The target was a transposase from Bacillales, or possibly one domain of it, and the binder was a nanobody.

Target sequence: MMKIVTFKKRSIPVYYPVDQSMSVERFNDKLRELEMNFDFRKKWKRIKSVEMVRDVAILQYNDGTKLYLEVS

Starting nanobody sequence: EVQLVESGGGLVQPGGSLRLSCAASGFTFDDYVMSWVRQAPGKGLEWVAVIFQFPDFTDYVDSVKGRFTISRDNAKKSLYLQMNSLRAEDTAVYYCAREPQGGVVDLETGSDVRGQGTLVTVSS

Modelled complex:
Amino acid sequence: MMKIVTFKKRSIPVYYPVDQSMSVERFNDKLRELEMNFDFRKKWKRIKSVEMVRDVAILQYNDGTKLYLEVS
Amino acid sequence: EVQLVESGGGLVQPGGSLRLSCAASGFTFDDYVMSWVRQAPGKGLEWVAVIFQFPDFTDYVDSVKGRFTISRDNAKKSLYLQMNSLRAEDTAVYYCAREPQGGVVDLETGSDVRGQGTLVTVSS
């Protein structure tokens, strides 16, 4: 399953398990908490996609590296 | 006034190809995620393909992967769908769609602007 999340005018795909559609809303809420975090804003510019696994967002870069973010 | 105008639909035999086009006006095309959705006879809307503001990000519904290619030309404010190896089950009205900006967007229900559609019929 896929939804689109937009933060600072950059849209990315967020993939989630069929039984965890609300995890994307929790990820979006986490992004709002990080809005004033300069280091995260720089990382966001390079994120290609996000995969939700339970309470963890796996942020994937174009070069295949990953950032793990807890969204609970 | 925001407008999306689709063209390129028609009647084609199975295994054939068509290229759909969508001309956009009235908004900053480059800033939006764009998609193709379709509605088969007697069915609901189905998301087909999406292309993000950076053309390197595309995705497709599984049934069309490897056969359909979405693309955009930001200078011409145009969205395209190249459809190859067409099947009878691809018969539908195809719509160009703009996805809203902000929050969480669901591709199957989330489009804020759609064109009038172009009919594709795949029949022997």
């Amino acid at each position: 399953m896929m939804k689109i999340v937009t933060f600072k005018k950059r849209s990315i795909p967020v993939y989630y398990p069929v039984d965890q559609s609300m995890s994307v809303e929790r990820f979006n809420d986490k992004l709002r908490e990080l809005e004033m975090n300069f280091d995260f804003r720089k990382k966001w510019k390079r994120i290609k996609s996000v995969e939700m696994v339970r309470d963890v967002a796996i942020l994937q870069y174009n070069d295949g590296t990953k950032l793990y973010l807890e969204v609970s | 006034e925001v407008q999306l105008v689709e063209s390129g639909g028609g009647l084609v035999q199975p295994g054939g190809s068509l290229r759909l086009s969508c001309a956009a006006s009235g908004f900053t095309f480059d800033d939006y995620v764009m998609s193709w959705v379709r509605q088969a006879p007697g069915k609901g809307l189905e998301w087909v393909a999406v292309i993000f503001q950076f053309p390197d990000f595309t995705d497709y519904v599984d049934s069309v992967k490897g056969r359909f290619t979405i693309s955009r030309d930001n200078a011409k404010k145009s969205l395209y769908l190249q459809m190859n190896s067409l099947r009878a089950e691809d018969t539908a009205v195809y719509y160009c769609a703009r996805e809203p900006q902000g929050g969480v967007v669901d591709l199957e229900t989330g489009s804020d602007v759609r064109g009038q559609g172009t009919l594709v019929t795949v029949s022997s």

The site lay mainly on strands of the target, taking in Met2 to Thr6, Arg10 to Pro13, Tyr15 and Lys48, together with Lys9 in a loop and the helical residues Val24, Glu25 and Asn28. Numbering is sequential along each chain and follows no antibody scheme. All structures and outcomes here were computed, and experiments would be needed to confirm them.

## Proline at position 107

The first variant put proline in place of Leu107, a CDR3 residue that rested against the target's Met2 and Ile4. It was superior to the start by the score and became the working design. Proline kept only the Met2 contact, so the contacts did not explain the gain, though its ring may have stiffened the loop.

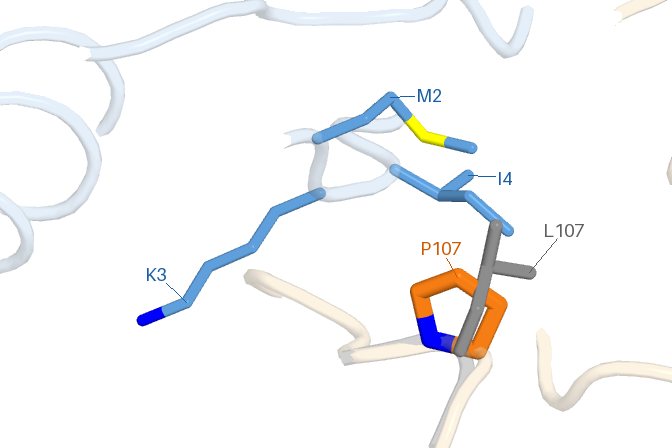
Proline (orange) in place of Leu107 (gray), with target residues Met2, Lys3 and Ile4 in blue. These views use one predicted model apiece and draw its polar contacts as dashes; the text goes by what most predictions agree on, which may be fewer bonds.

## Aspartate at position 102

Aspartate went in place of Gly102 in CDR3, which only grazed the target's Thr6. The score was essentially unchanged, and glycine stayed. Aspartate made the same marginal contact, suggesting that there was room for the side chain but no useful partner for its charge.

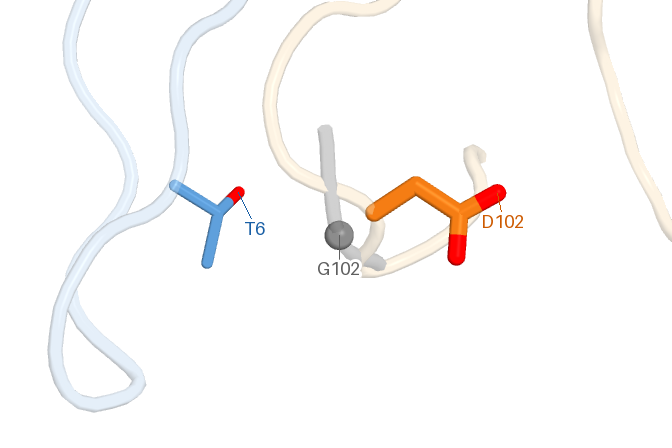
Aspartate in place of Gly102, beside target Thr6.

## Phenylalanine at position 103

Gly103 of CDR3 brushed the target's Ile4, Val5, Thr6 and Asn28. With phenylalanine in its place, the variant was far inferior to the working design by the score and was dropped. No reliable binding arrangement emerged, perhaps because a rigid ring could not be accommodated so near the target.

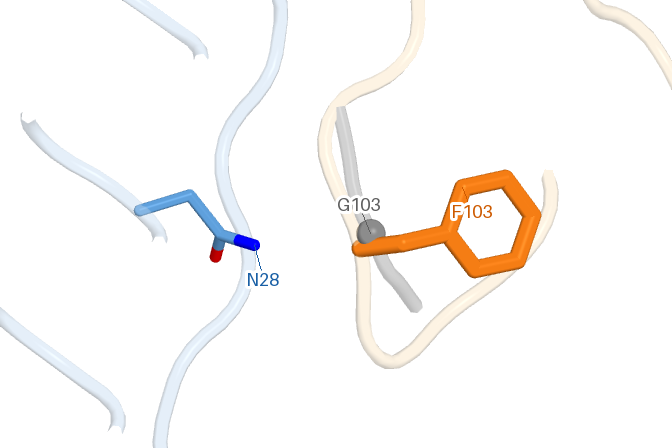
Phenylalanine in place of Gly103, with target Asn28.

## Tyrosine at position 54

In CDR2, tyrosine was tried in place of Phe54, whose ring lay against the target's Arg10. The two designs were about level by the score, so phenylalanine remained. Tyrosine touched Arg10 only lightly, which suggested that close aromatic packing there contributed little.

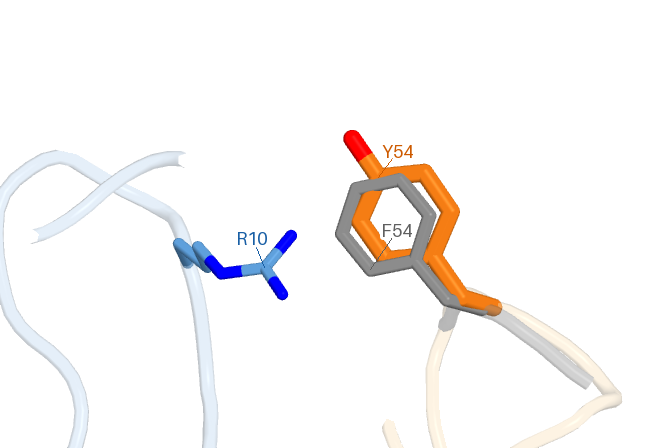
Tyrosine in place of Phe54, with target Arg10.

## Tyrosine at position 104

This variant carried tyrosine in place of Val104, a CDR3 residue lodged between the target's strand residue Lys3 and its helical Val24, Glu25 and Asn28. By the score it was far inferior, and valine was retained. The complex could not be modelled with confidence; a space suited to valine was probably too small for a phenol ring.

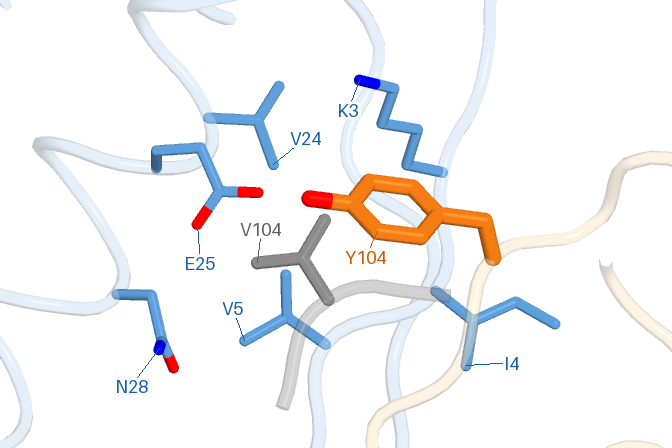
Tyrosine in place of Val104, laid onto the earlier design's pose, with target Lys3 to Val5, Val24, Glu25 and Asn28.

## Tyrosine at position 33

In CDR1, tyrosine went in place of Val33, which made a nonpolar contact with the target's Ile4. The replacement proved far inferior by the score and was discarded. It yielded no dependable pose. Because the binder's Phe52 and Val105 also gathered around Ile4, a large ring may have overcrowded the cluster.

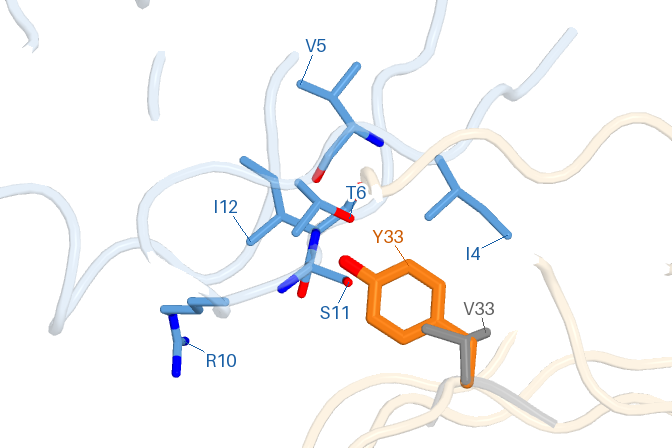
Tyrosine in place of Val33, overlaid on the earlier design's pose, with target Ile4 to Thr6 and Arg10 to Ile12.

## Isoleucine at position 103

Isoleucine was put in place of Gly103, where CDR3 skimmed target residues Ile4 to Thr6 and Asn28. The score ranked this variant far inferior, and glycine stayed. The nanobody could not be placed with confidence. Isoleucine branches right beside the backbone, which plausibly made it awkward at so close an approach.

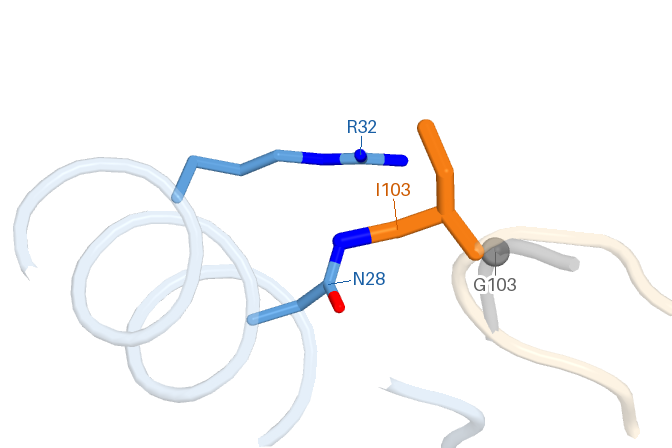
Isoleucine in place of Gly103, with target Asn28 and Arg32.

## Glutamine at position 107

Glutamine in place of Pro107 altered the CDR3 residue that leaned on the target's Met2. The variant was inferior by the score, so proline was kept. Glutamine still met Met2, while elsewhere the binder's Phe57 gained contact with target Pro13 and its Asp59 lost a hydrogen bond to target Tyr15. That loss, or a looser loop, may have accounted for the decline.

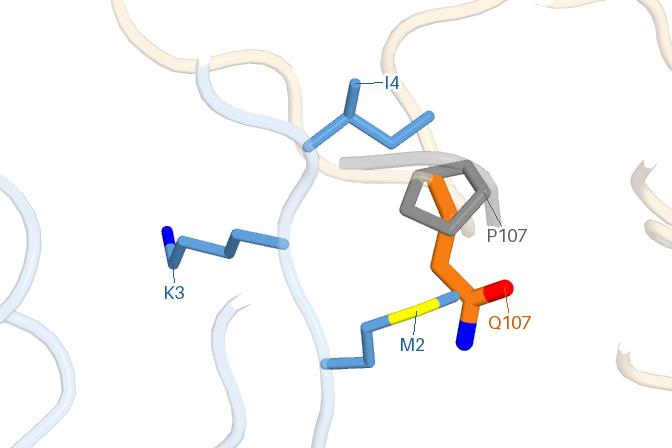
Glutamine in place of Pro107, with target Met2, Lys3 and Ile4.

## Isoleucine at position 57

Phe57 in CDR2 lay against the target's Lys48. Isoleucine in its place was superior by the score and entered the working design. The new side chain held on to Lys48 and also reached target Pro13. Its branched shape probably fitted between the proline ring and the lysine's hydrocarbon stem better than a flat ring had.

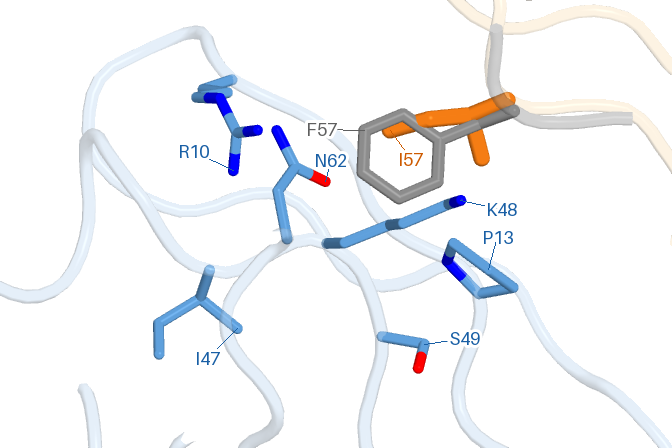
Isoleucine in place of Phe57, with target residues including Pro13 and Lys48.

## Phenylalanine at position 105

Phenylalanine went in place of Val105, a CDR3 residue that both packed against the target's Ile4 and shared a backbone hydrogen bond with it. The result was far inferior by the score and was set aside. Both interactions survived, and the binder's Gly103 gained a backbone hydrogen bond with target Thr6, but its Glu99 lost contact with Ile4. The larger ring may have disturbed the packing of its neighbors.

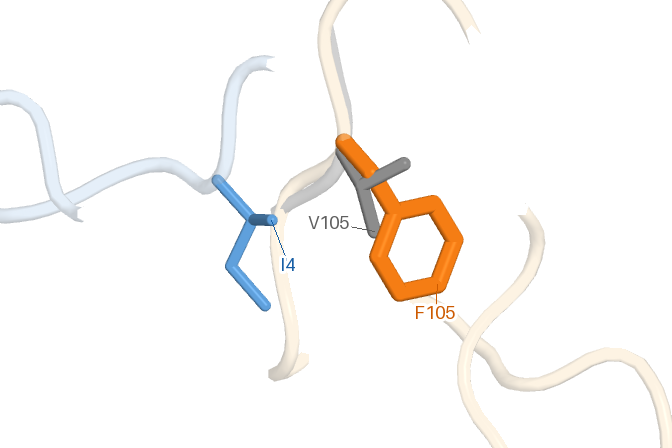
Phenylalanine in place of Val105, beside target Ile4.

## Phenylalanine at position 59

Asp59 of CDR2 formed a hydrogen bond with the target's Tyr15. Phenylalanine in its place gave a far inferior score, and aspartate remained. The ring contacted target Met2, Pro13 and Tyr15, but the hydrogen bond was gone. The binder's Trp47 and Pro107 also came away from Met2, and its Glu99 from target Ile4, so the new packing apparently displaced more useful contacts.

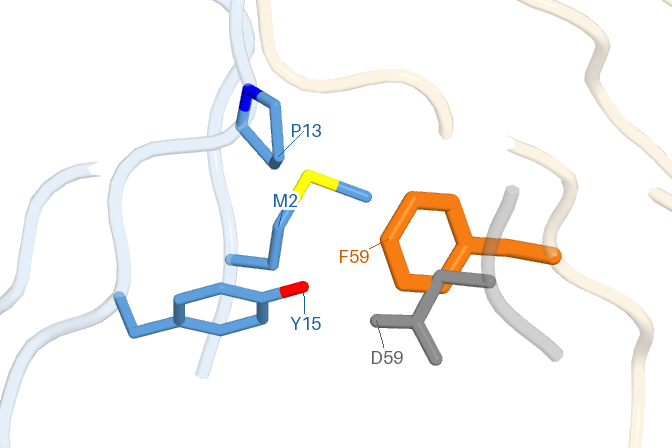
Phenylalanine in place of Asp59, with target Met2, Pro13 and Tyr15.

## Tyrosine at position 53

Tyrosine was tried in place of Gln53, the CDR2 residue hydrogen-bonded to the target's Ser11. Far inferior by the score, this variant was not carried forward. Tyrosine found no stable contact, the nanobody shifted, and its Phe54 parted from target Arg10. The slender glutamine and its hydrogen bond had probably helped to position the loop.

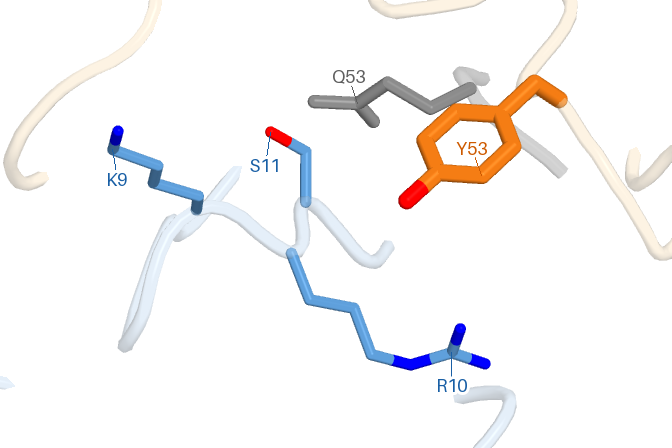
Tyrosine in place of Gln53, with target Lys9, Arg10 and Ser11.

## Aspartate at position 54

Aspartate in place of Phe54 exchanged the CDR2 ring resting on the target's Arg10 for a short acidic side chain. The variant was superior by the score and became the working design. Aspartate formed a salt bridge with Arg10. Since tyrosine had made little difference here, the arginine seemed better served by an opposite charge than by either ring.

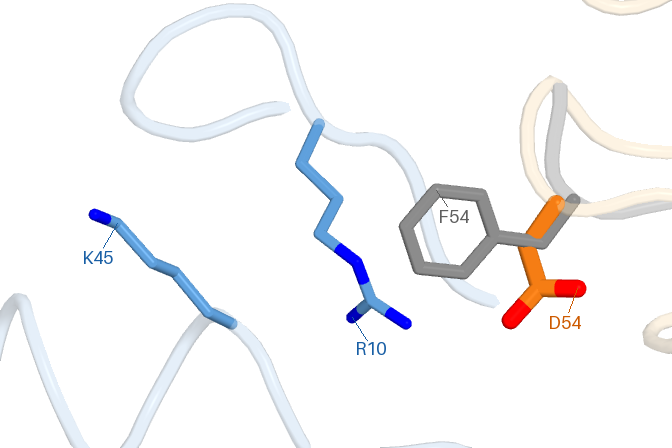
Aspartate in place of Phe54, with target Arg10 and Lys45.

## Tyrosine at position 52

Phe52 in CDR2 spanned the target's Ile4, Ser11, Ile12 and Pro13, and tyrosine in its place added just one hydroxyl group. By the score the replacement was far inferior, so phenylalanine stayed. No trustworthy complex was predicted. This largely nonpolar patch may have offered the hydroxyl neither space nor a hydrogen-bond partner.

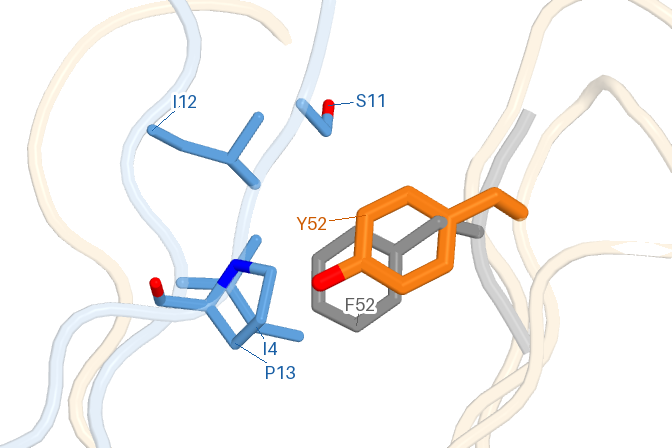
Tyrosine in place of Phe52, with target Ile4, Ser11, Ile12 and Pro13.

## Glutamate at position 107

Glutamate went in place of Pro107 in CDR3, which in the working design now touched both Met2 and Ile4 of the target. The variant was inferior by the score and was dropped. Glutamate reached only Met2, and the binder's Val105 lost its packing against Ile4. As with glutamine, a flexible polar side chain seemed a poor substitute for a compact ring beside these hydrophobic residues.

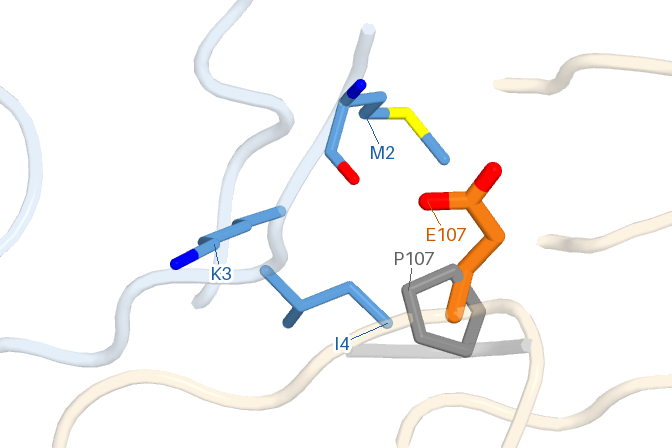
Glutamate in place of Pro107, with target Met2, Lys3 and Ile4.

## Valine at position 57

Valine in place of Ile57 removed one carbon from the CDR2 side chain touching the target's Pro13 and Lys48. The score marked it as inferior, and isoleucine was retained. Both contacts persisted, and the binder's Gly103 gained a backbone hydrogen bond with target Thr6. The contacts thus left the decline unexplained, although valine may have filled the space less completely.

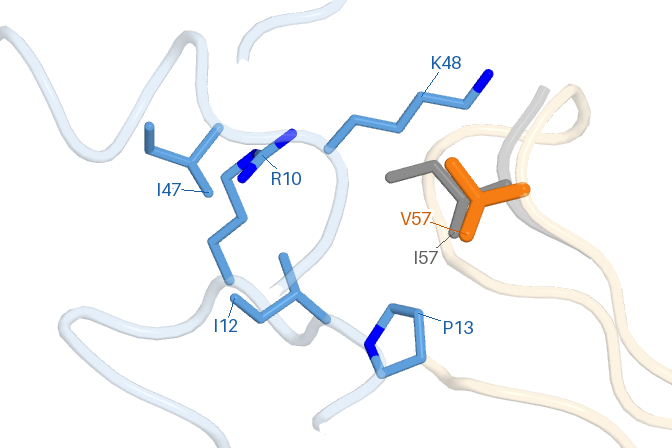
Valine in place of Ile57, with target residues including Pro13 and Lys48.

## Glutamine at position 103

Glutamine was put in place of Gly103, the CDR3 residue in glancing contact with the target's Ile4 to Thr6 and Asn28. The variant was roughly equal by the score, leaving the working design unchanged. Gln103 made a backbone hydrogen bond with Thr6, hydrogen-bonded to Asn28 and lay against target Arg32, while the backbone of neighboring Gly102 also bonded to Thr6. However, the binder's Trp47 lost target Met2, and its Val104 lost target Val5 and Val24, so gains and losses may have cancelled. Unlike phenylalanine or isoleucine, a flexible polar side chain could apparently be accommodated.

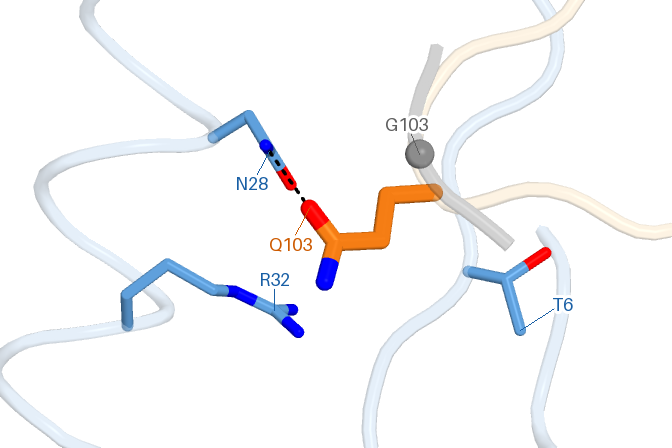
Glutamine in place of Gly103, with target Thr6, Asn28 and Arg32.

## Isoleucine at position 52

Isoleucine went in place of Phe52, the CDR2 ring covering the target's Ile4 and Ser11 to Pro13. This variant was far inferior by the score and was rejected. Its placement on the target was uncertain. Taken with the tyrosine result, this suggested that the patch called for phenylalanine's particular shape as well as its hydrophobicity.

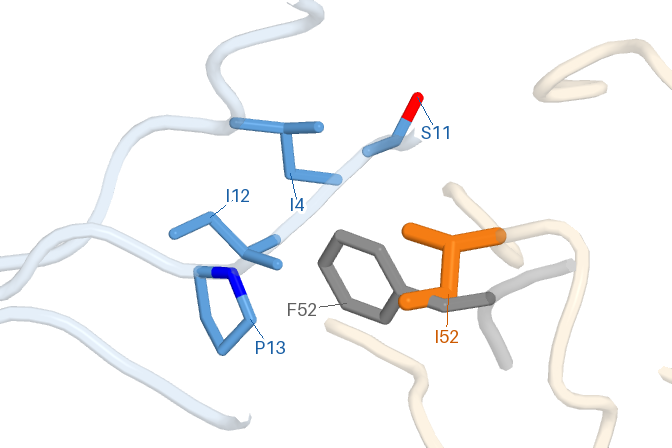
Isoleucine in place of Phe52, with target Ile4, Ser11, Ile12 and Pro13.

## What the predictions favored

The best design combined proline in place of Leu107, isoleucine in place of Phe57 and aspartate in place of Phe54. It was far superior to the start by the score, and its interface was predicted with confidence.

Final nanobody sequence: EVQLVESGGGLVQPGGSLRLSCAASGFTFDDYVMSWVRQAPGKGLEWVAVIFQDPDITDYVDSVKGRFTISRDNAKKSLYLQMNSLRAEDTAVYYCAREPQGGVVDPETGSDVRGQGTLVTVSS

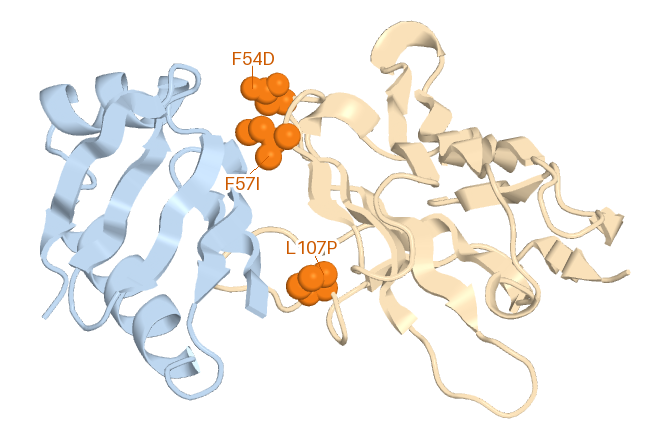
The whole final complex, with the target pale blue, the binder pale orange and the side chains that differ from the start as orange spheres.

The predictions favored a closely fitted, mostly nonpolar core around the target's Met2, Ile4 and Pro13. On the binder, this meant phenylalanine at 52, small valines at 33 and 105, isoleucine at 57 and proline at 107, supported by Glu99 and the framework residue Trp47. Val105 also paired with the backbone of target Ile4, and a compact Val104 bridged the target's strand and helical surfaces.

Around that core, they favored matched polar partners: the binder's Gln53 for target Ser11, Asp54 for Arg10 and Asp59 for Tyr15. Glycine sufficed at binder positions 102 and 103. The replacements to avoid were aromatic rings at 33, 53, 59, 104 and 105, bulky hydrophobic residues at 103, tyrosine or isoleucine at 52 and, less severely, valine at 57 or long polar side chains at 107. Across the site, predicted binding benefited more from matching shape and charge than from adding bulk.